Stepwise substitutions in a nanobody against a DUF7660 domain protein

Target, a DUF7660 domain-containing protein from a Chitinophagaceae bacterium: MQFPDTNNINSRESFIEFIELLHADLNQNKEKWENSTLETFLETLAQYAKDIQGYYDYSTPGINADTPSWKVFADMLIGASVYE

Starting binder, a 125-residue nanobody: QVQLVESGGGSVQAGGSLRLSCAASGKDFSHYPMGWFRQAPGKEREGVAALFPVFRSTYYADSVKGRFTVSLDNAKNTVYLQMNSLKPEDTALYYCAAAPRKAYPDFGPGAAAYWGQGTQVTVSA

Predicted structure:
Amino acid sequence: MQFPDTNNINSRESFIEFIELLHADLNQNKEKWENSTLETFLETLAQYAKDIQGYYDYSTPGINADTPSWKVFADMLIGASVYE
Amino acid sequence: QVQLVESGGGSVQAGGSLRLSCAASGKDFSHYPMGWFRQAPGKEREGVAALFPVFRSTYYADSVKGRFTVSLDNAKNTVYLQMNSLKPEDTALYYCAAAPRKAYPDFGPGAAAYWGQGTQVTVSA
Repeated sequence: MQFPDTNNINSRESFIEFIELLHADLNQNKEKWENSTLETFLETLAQYAKDIQGYYDYSTPGINADTPSWKVFADMLIGASVYE
Repeated sequence: QVQLVESGGGSVQAGGSLRLSCAASGKDFSHYPMGWFRQAPGKEREGVAALFPVFRSTYYADSVKGRFTVSLDNAKNTVYLQMNSLKPEDTALYYCAAAPRKAYPDFGPGAAAYWGQGTQVTVSA
């Protein structure tokens, strides 16, 4: 199980492709998703969105989660899949 | 019981290389941030390199960028630190560490929940 790389997600088209890959991963690896139901996924998505700025501050200074972008949205969805 | 066991430390002359290993057991760390910290005598523990498997991204302290490489072998549940072009200032006790949760967004010294015992790296001029 390996989530899609988000560094090139910079358009609506690339984001659509990302969502299709994420959906396929859920179908193939559901047991490895911590948050595999709509209820748990949405609950955790909100929590990860609150926490994700810490990841950018540590790993990629200069990314501000308050500035919306296709990459930031994709990163939040990945985190929501496995965040405990 | 969770364990992180470091190996590969030792003494080397400046310009040399070492490869540190951190074998993890007792938990599947495949989605956890993991990495390396170090502490030199009289200094605070500092982050050296980290790997965020979920995002396929890495972090390196400025002092080691271009010289050190962190990597993960999921099949062996093992994190590596390849250290090239070693300098005397790299002398320190090196610790493997893991974050408290999958996809945890921070990996500073206060964020790690699991620690190894450390392996000594000594670089002579």

The site on the target includes the helical residues Tyr48, Asp51, Gly54, Tyr55, Tyr58, Ser59, Asp75, Ile78, Gly79 and Val82, which form a largely aromatic and nonpolar surface with acidic spots. The N-terminal loop (Met1 to Asp5), Lys32, Glu34 and the C-terminal Tyr83 and Glu84 complete it. Numbering is sequential along each chain and follows no antibody scheme. Every structure here, and every gain or loss in binding, is a computational estimate rather than a measurement. Each step modifies the baseline, the best design so far.

Step 1 is F52D. The binder's Phe52, in CDR2, rests against target Tyr55 and Tyr58. Predicted binding change for F52D: a large decrease. The variant has no reliable docked arrangement, so its contacts cannot be read. A short, charged side chain is probably a poor replacement for a ring lying against tyrosines, where it would shed water with little in return. Phe52 stays.

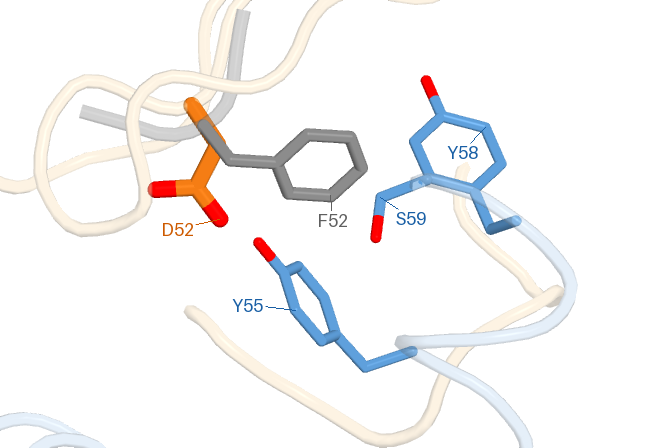
F52D beside target Tyr55, Tyr58 and Ser59, with the old side chain in gray, the new one in orange and target residues in blue. These views use one predicted model apiece and draw its polar contacts as dashes; the text counts only contacts that most of the models share.

Step 2 is G108N. Gly108, in the binder's CDR3, only grazes target Tyr58. The substitution is predicted to weaken binding, and the complex cannot be modelled with confidence. So light a contact explains little, though the loop may need the small size or backbone freedom of glycine. The baseline is unchanged.

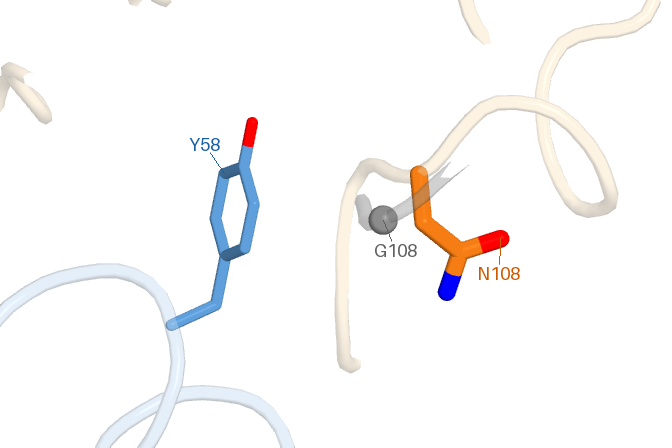
G108N near target Tyr58.

Step 3 is F55M. The binder's Phe55, in CDR2, sits among target Tyr48, Tyr55, Asp75 and Ile78. The computed effect of F55M on binding is negative, and again no dependable pose emerges. Methionine is nonpolar but narrow and flexible, which suggests that this spot needs the broad, rigid face of a ring. Phe55 is kept.

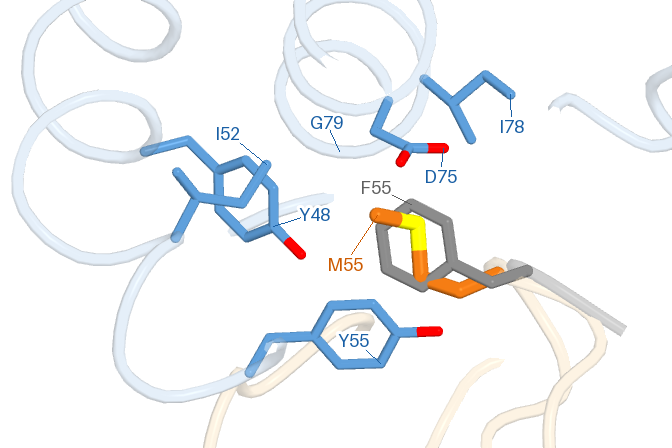
F55M among target Tyr48, Ile52, Tyr55, Asp75, Ile78 and Gly79.

Step 4 is H31T+V54P. In the binder, His31 of CDR1 touches target Met1, and Val54 of CDR2 touches target Phe3 and Val82. The resulting nanobody is predicted to bind more tightly than the baseline. Thr31 now lies against Val82, Pro54 adds Ile78 to the valine's partners, and Phe55 reaches target Gly79. Binder Asp28 gains a salt bridge and Ser30 a hydrogen bond, both with target Lys32, while binder Arg56 leaves target Gln2 and binder Arg101 leaves target Tyr83. The smaller threonine may let CDR1 settle closer, and proline may stiffen CDR2 against the nonpolar patch, but their contributions cannot be separated. Both enter the baseline.

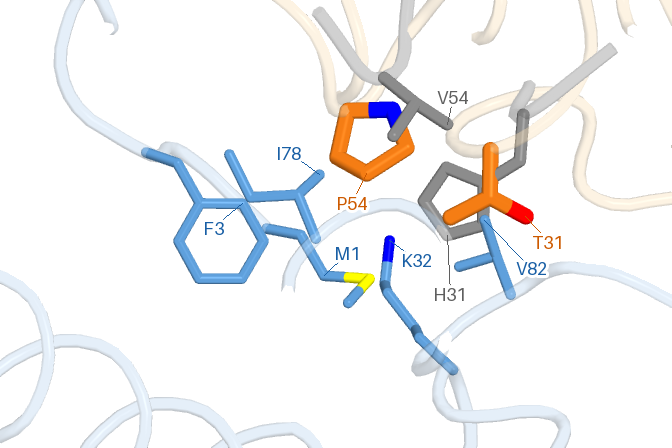
H31T+V54P with target Met1, Phe3, Lys32, Ile78 and Val82.

Step 5 is S57T+Y104L. The binder's Ser57 hydrogen-bonds to target Tyr55, and its Tyr104, in CDR3, lies over target Asp51 and Gly54. Set against the baseline, the variant is far inferior in predicted binding. Thr57 keeps the hydrogen bond, but Leu104 contacts target Tyr83 instead, and binder Asp106 loses its packing on target Tyr58. A flat ring suits the opening that a glycine leaves on a helix, so losing Tyr104 is a plausible cause, although the extra methyl of Thr57 may also matter. Neither is kept.

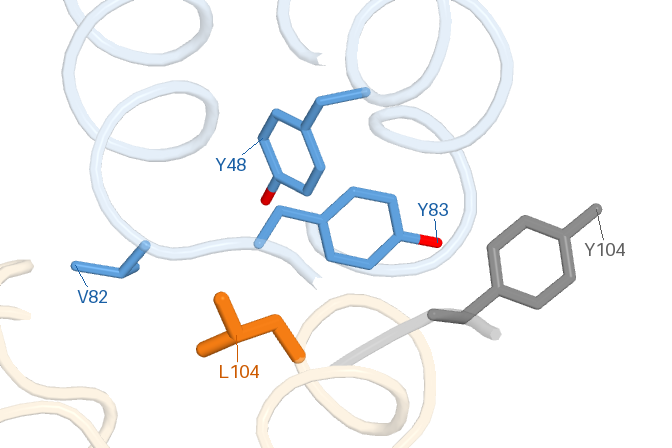
Y104L with target Tyr48, Val82 and Tyr83, the old binder superimposed on the new pose.

Step 6 is R101Y+G108R, both in CDR3. In the current baseline, Arg101 forms salt bridges with target Glu34 and Glu84, packs against Val82 and Glu84, and hydrogen-bonds to their backbones. Gly108 just brushes target Tyr58. The short version for this pair: likely much worse binding, by prediction. Tyr101 only skims Glu84, Arg108 makes no more of Tyr58 than glycine did, and binder Ser30 loses its bond to target Lys32. Removing a positive charge from this acidic corner probably hurts, but replacing Gly108 was already unfavorable in step 2 and may share the blame. The baseline stands.

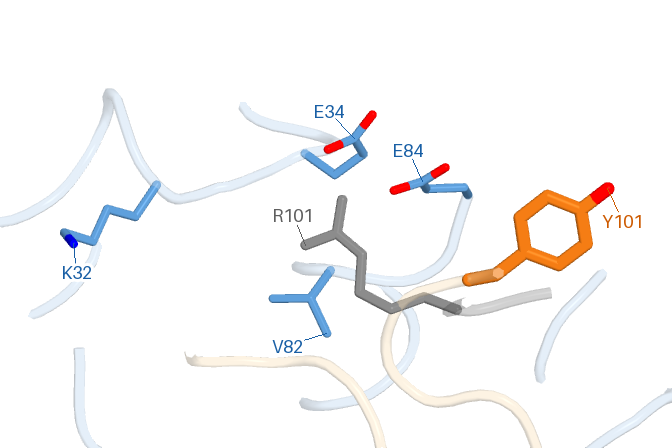
R101Y with target Lys32, Glu34, Val82 and Glu84.

Step 7 is Y32E. The binder's Tyr32, in CDR1, makes only marginal contact with target Glu84. The predicted change in binding is a large decrease, with no trustworthy pose. The new carboxylate may be repelled by Glu84, or the tyrosine may support the nanobody's own loops in a way that target contacts do not reveal. Tyr32 stays.

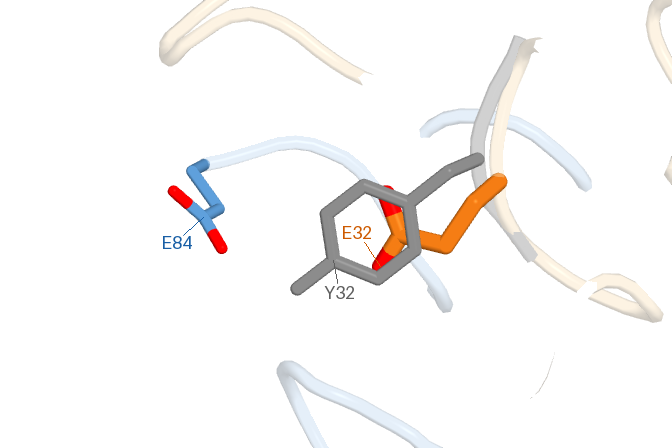
Y32E near target Glu84.

Step 8 is K102N. The binder's Lys102, in CDR3, lies against target Glu84. The calculation predicts much weaker binding. Asn102 still touches Glu84, and binder Pro105 even gains a backbone hydrogen bond with target Tyr55, so the contacts do not explain the drop. The loss of positive charge near the target's acidic C-terminus is a likely cause. Lys102 is retained.

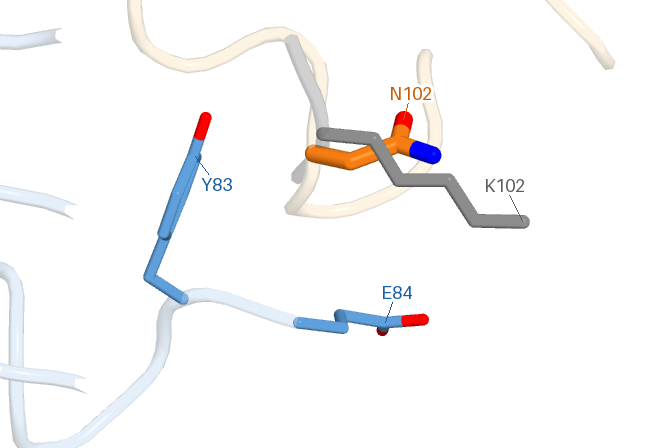
K102N with target Tyr83 and Glu84.

Step 9 is A103G. The backbone of the binder's Ala103, in CDR3, hydrogen-bonds to target Tyr83. The modelled effect on binding is positive. Gly103 gives up that bond and only lightly touches target Tyr48, Val82 and Tyr83, but its neighbors rearrange. Lys102 takes over the salt bridge to target Glu34 from Arg101 and uses its backbone to hydrogen-bond with Glu84, while Arg101 withdraws from Val82. Glycine probably permits a loop shape that places the lysine better. A103G joins the baseline.

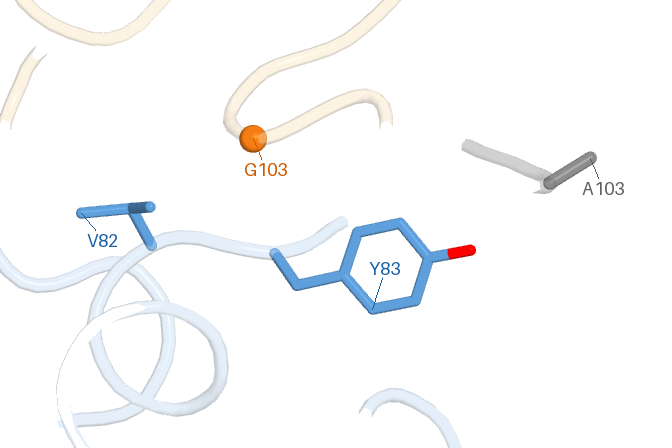
A103G with target Val82 and Tyr83, the old binder superimposed on the new pose.

Step 10 is D106I. The binder's Asp106, in CDR3, is barely in contact with target Tyr58. This variant is expected to be a looser binder than the baseline. Ile106 finds no stable partner. Binder Pro105 loses its packing on target Asp51 and Tyr55 and its backbone bond to the latter, although Lys102 gains contact with target Val82. A branched, nonpolar side chain may suit this part of the loop less well than a small polar one. It is not carried forward.

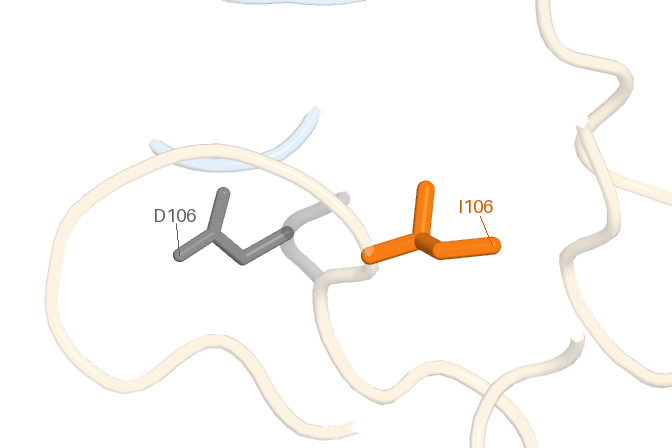
D106I, with the old binder superimposed on the new pose and no target residue near enough to draw.

Step 11 is F55K. The binder's Phe55 now packs against target Tyr48, Tyr55, Asp75, Ile78 and Gly79. Compared with the baseline, the variant's predicted binding is inferior. Lys55 hydrogen-bonds to Tyr48 and still touches Tyr55, Asp75 and Ile78, but it loses Gly79 and forms no salt bridge with Asp75. Binder Arg56 picks up packing on target Phe3. As with methionine, a flexible chain seems unable to stand in for the ring, and Phe55 remains.

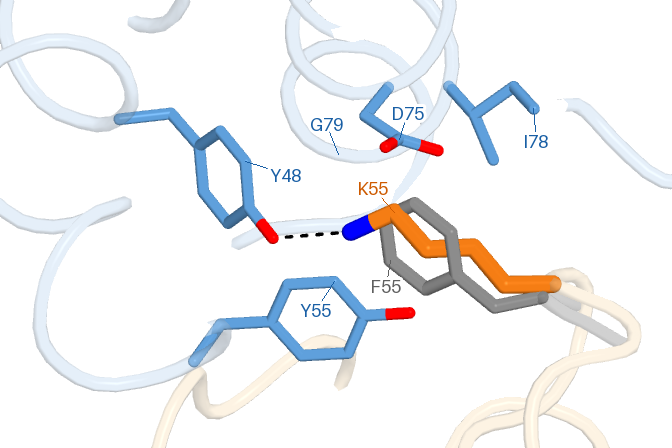
F55K among target Tyr48, Tyr55, Asp75, Ile78 and Gly79.

Step 12 is T31L+F107D. The binder's Thr31 rests on target Val82, while its Phe107, in CDR3, packs against target Tyr58 and hydrogen-bonds to it through the backbone. In short, the prediction is much worse binding. No credible pose is obtained. Leucine may crowd CDR1, and aspartate puts a charge where a nonpolar group covered Tyr58, so either could be responsible. Both are discarded.

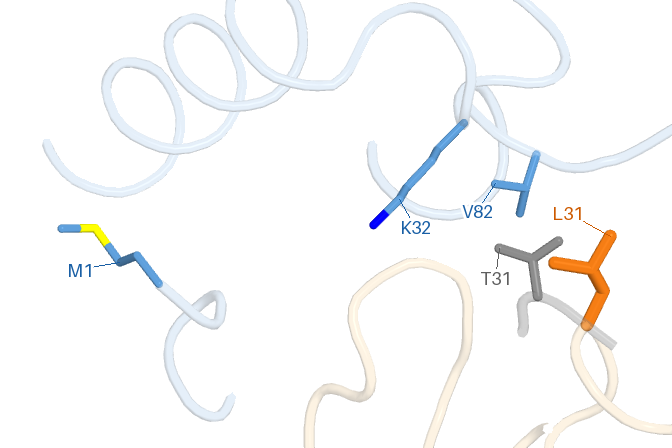
T31L with target Met1, Lys32 and Val82.

Step 13 is D106N+F107L. Binder Asp106 grazes target Tyr58, and Phe107 holds the same tyrosine by packing and a backbone hydrogen bond. Predicted binding change for this pair: an increase. Asn106 now packs on Tyr58, and Leu107 preserves both interactions of the phenylalanine, so a ring is apparently dispensable here. Asparagine keeps the size and polarity of aspartate without its charge, which may help against an acidic target, but neither substitution is tested alone. Binder Pro105 loses contact with target Asp51 and Tyr83 and its backbone bond to Tyr55, suggesting that similar losses do not by themselves explain step 10. The pair enters the baseline.

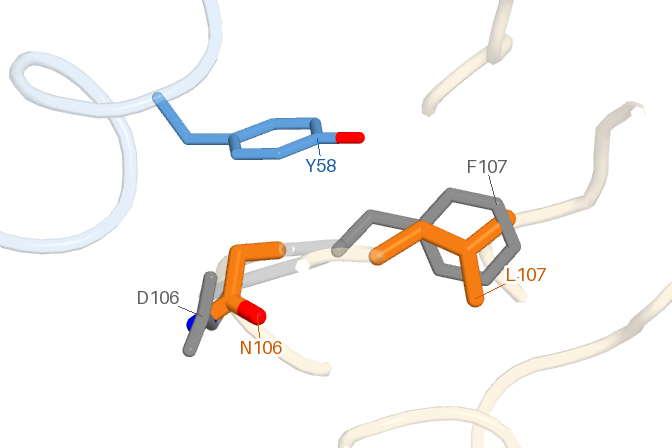
D106N+F107L beside target Tyr58.

Step 14 is D28R. The binder's Asp28, in CDR1, forms a salt bridge with target Lys32. D28R is predicted to weaken binding sharply. Arg28 has no lasting contact with the target. The reversal presumably turns attraction into repulsion, so positive charge does not suit every edge of this site. Asp28 stays.

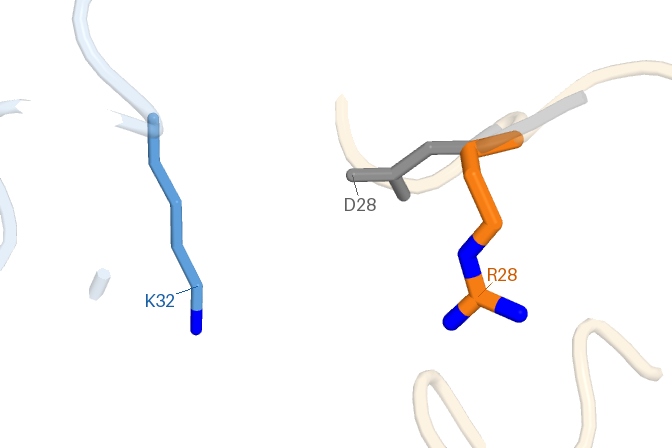
D28R near target Lys32.

Step 15 is Y32F+F55I. Binder Tyr32 lightly touches target Glu84, and Phe55 spans target Tyr48, Tyr55, Asp75, Ile78 and Gly79. The computed effect on binding is strongly negative. Phe32 makes no persistent target contact, and Ile55 retains only Tyr55 and Ile78. Isoleucine probably underfills the space, in line with the other replacements of Phe55, though the missing hydroxyl at position 32 may add to the cost. Neither is adopted.

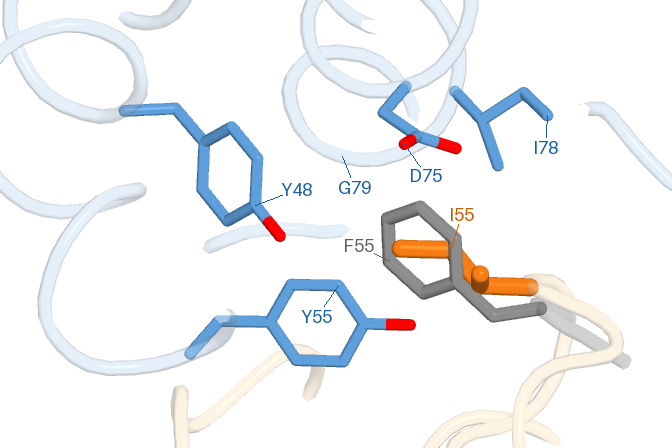
F55I among target Tyr48, Tyr55, Asp75, Ile78 and Gly79.

Step 16 is R101K. In this baseline, the binder's Arg101 simply packs against target Glu84. The resulting nanobody is predicted to bind far more loosely. Lys101 forms a salt bridge with target Glu34, packs on Val82 and Glu84 and hydrogen-bonds to their backbones, and the backbone of Gly103 bonds to target Tyr83. Meanwhile, Lys102 loses its salt bridge to Glu34 and its hydrogen bonds with Glu84. The loop seems to revert toward its arrangement before step 9, which suggests that charge alone is insufficient at position 101 and that new contacts can displace more useful ones. Arg101 is kept.

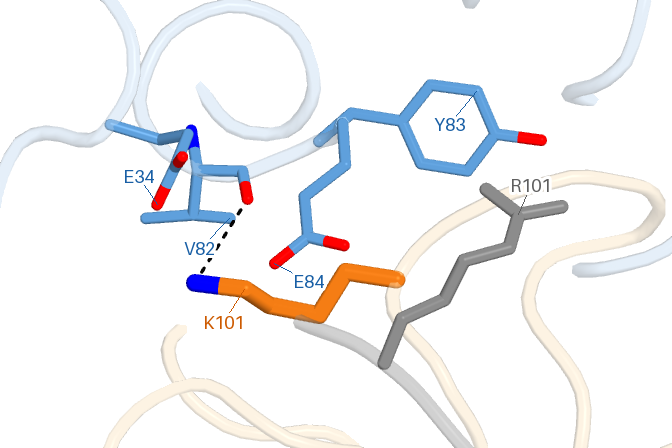
R101K with target Glu34, Val82, Tyr83 and Glu84.

The best design overall is the baseline from step 13, carrying H31T+V54P+A103G+D106N+F107L. It is predicted to bind far better than the starting nanobody, and its interface is modelled with confidence.

Final sequence: QVQLVESGGGSVQAGGSLRLSCAASGKDFSTYPMGWFRQAPGKEREGVAALFPPFRSTYYADSVKGRFTVSLDNAKNTVYLQMNSLKPEDTALYYCAAAPRKGYPNLGPGAAAYWGQGTQVTVSA

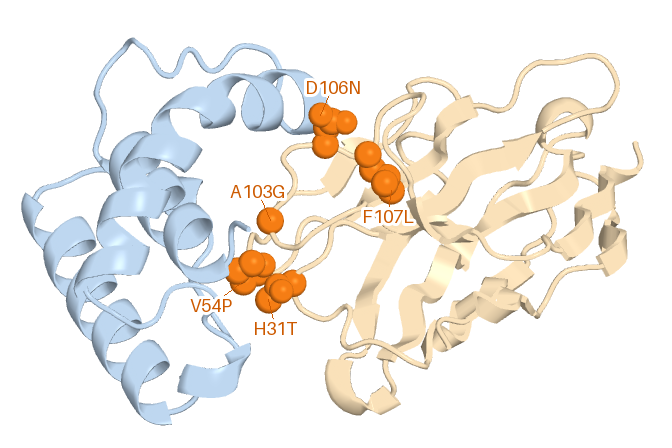
The whole final complex, with the target in pale blue, the binder in pale orange and side chains that differ from the start as orange spheres.

For this target, the predictions favor aromatic rings at binder positions 52 and 55, the first against target Tyr55 and Tyr58 and the second among Tyr48, Tyr55 and Ile78. Compact residues, Thr31 and Pro54, are favored together at the nonpolar patch around target Val82, as are neutral, polar Asn106 and nonpolar Leu107 over target Tyr58. Charges should match locally, with binder Asp28 facing target Lys32, and Arg101 and Lys102 facing the acidic corner of Glu34 and Glu84. Glycine is preferred at 103 and 108. Tyr32 is best left in place, as are Ser57 and Tyr104, although those two were only changed together. The predictions argue against acidic residues at 32, 52 and possibly 107, non-aromatic replacements at 55, isoleucine at 106, a positive charge at 28, removal of the charge at 102, and even the conservative exchange of arginine for lysine at 101.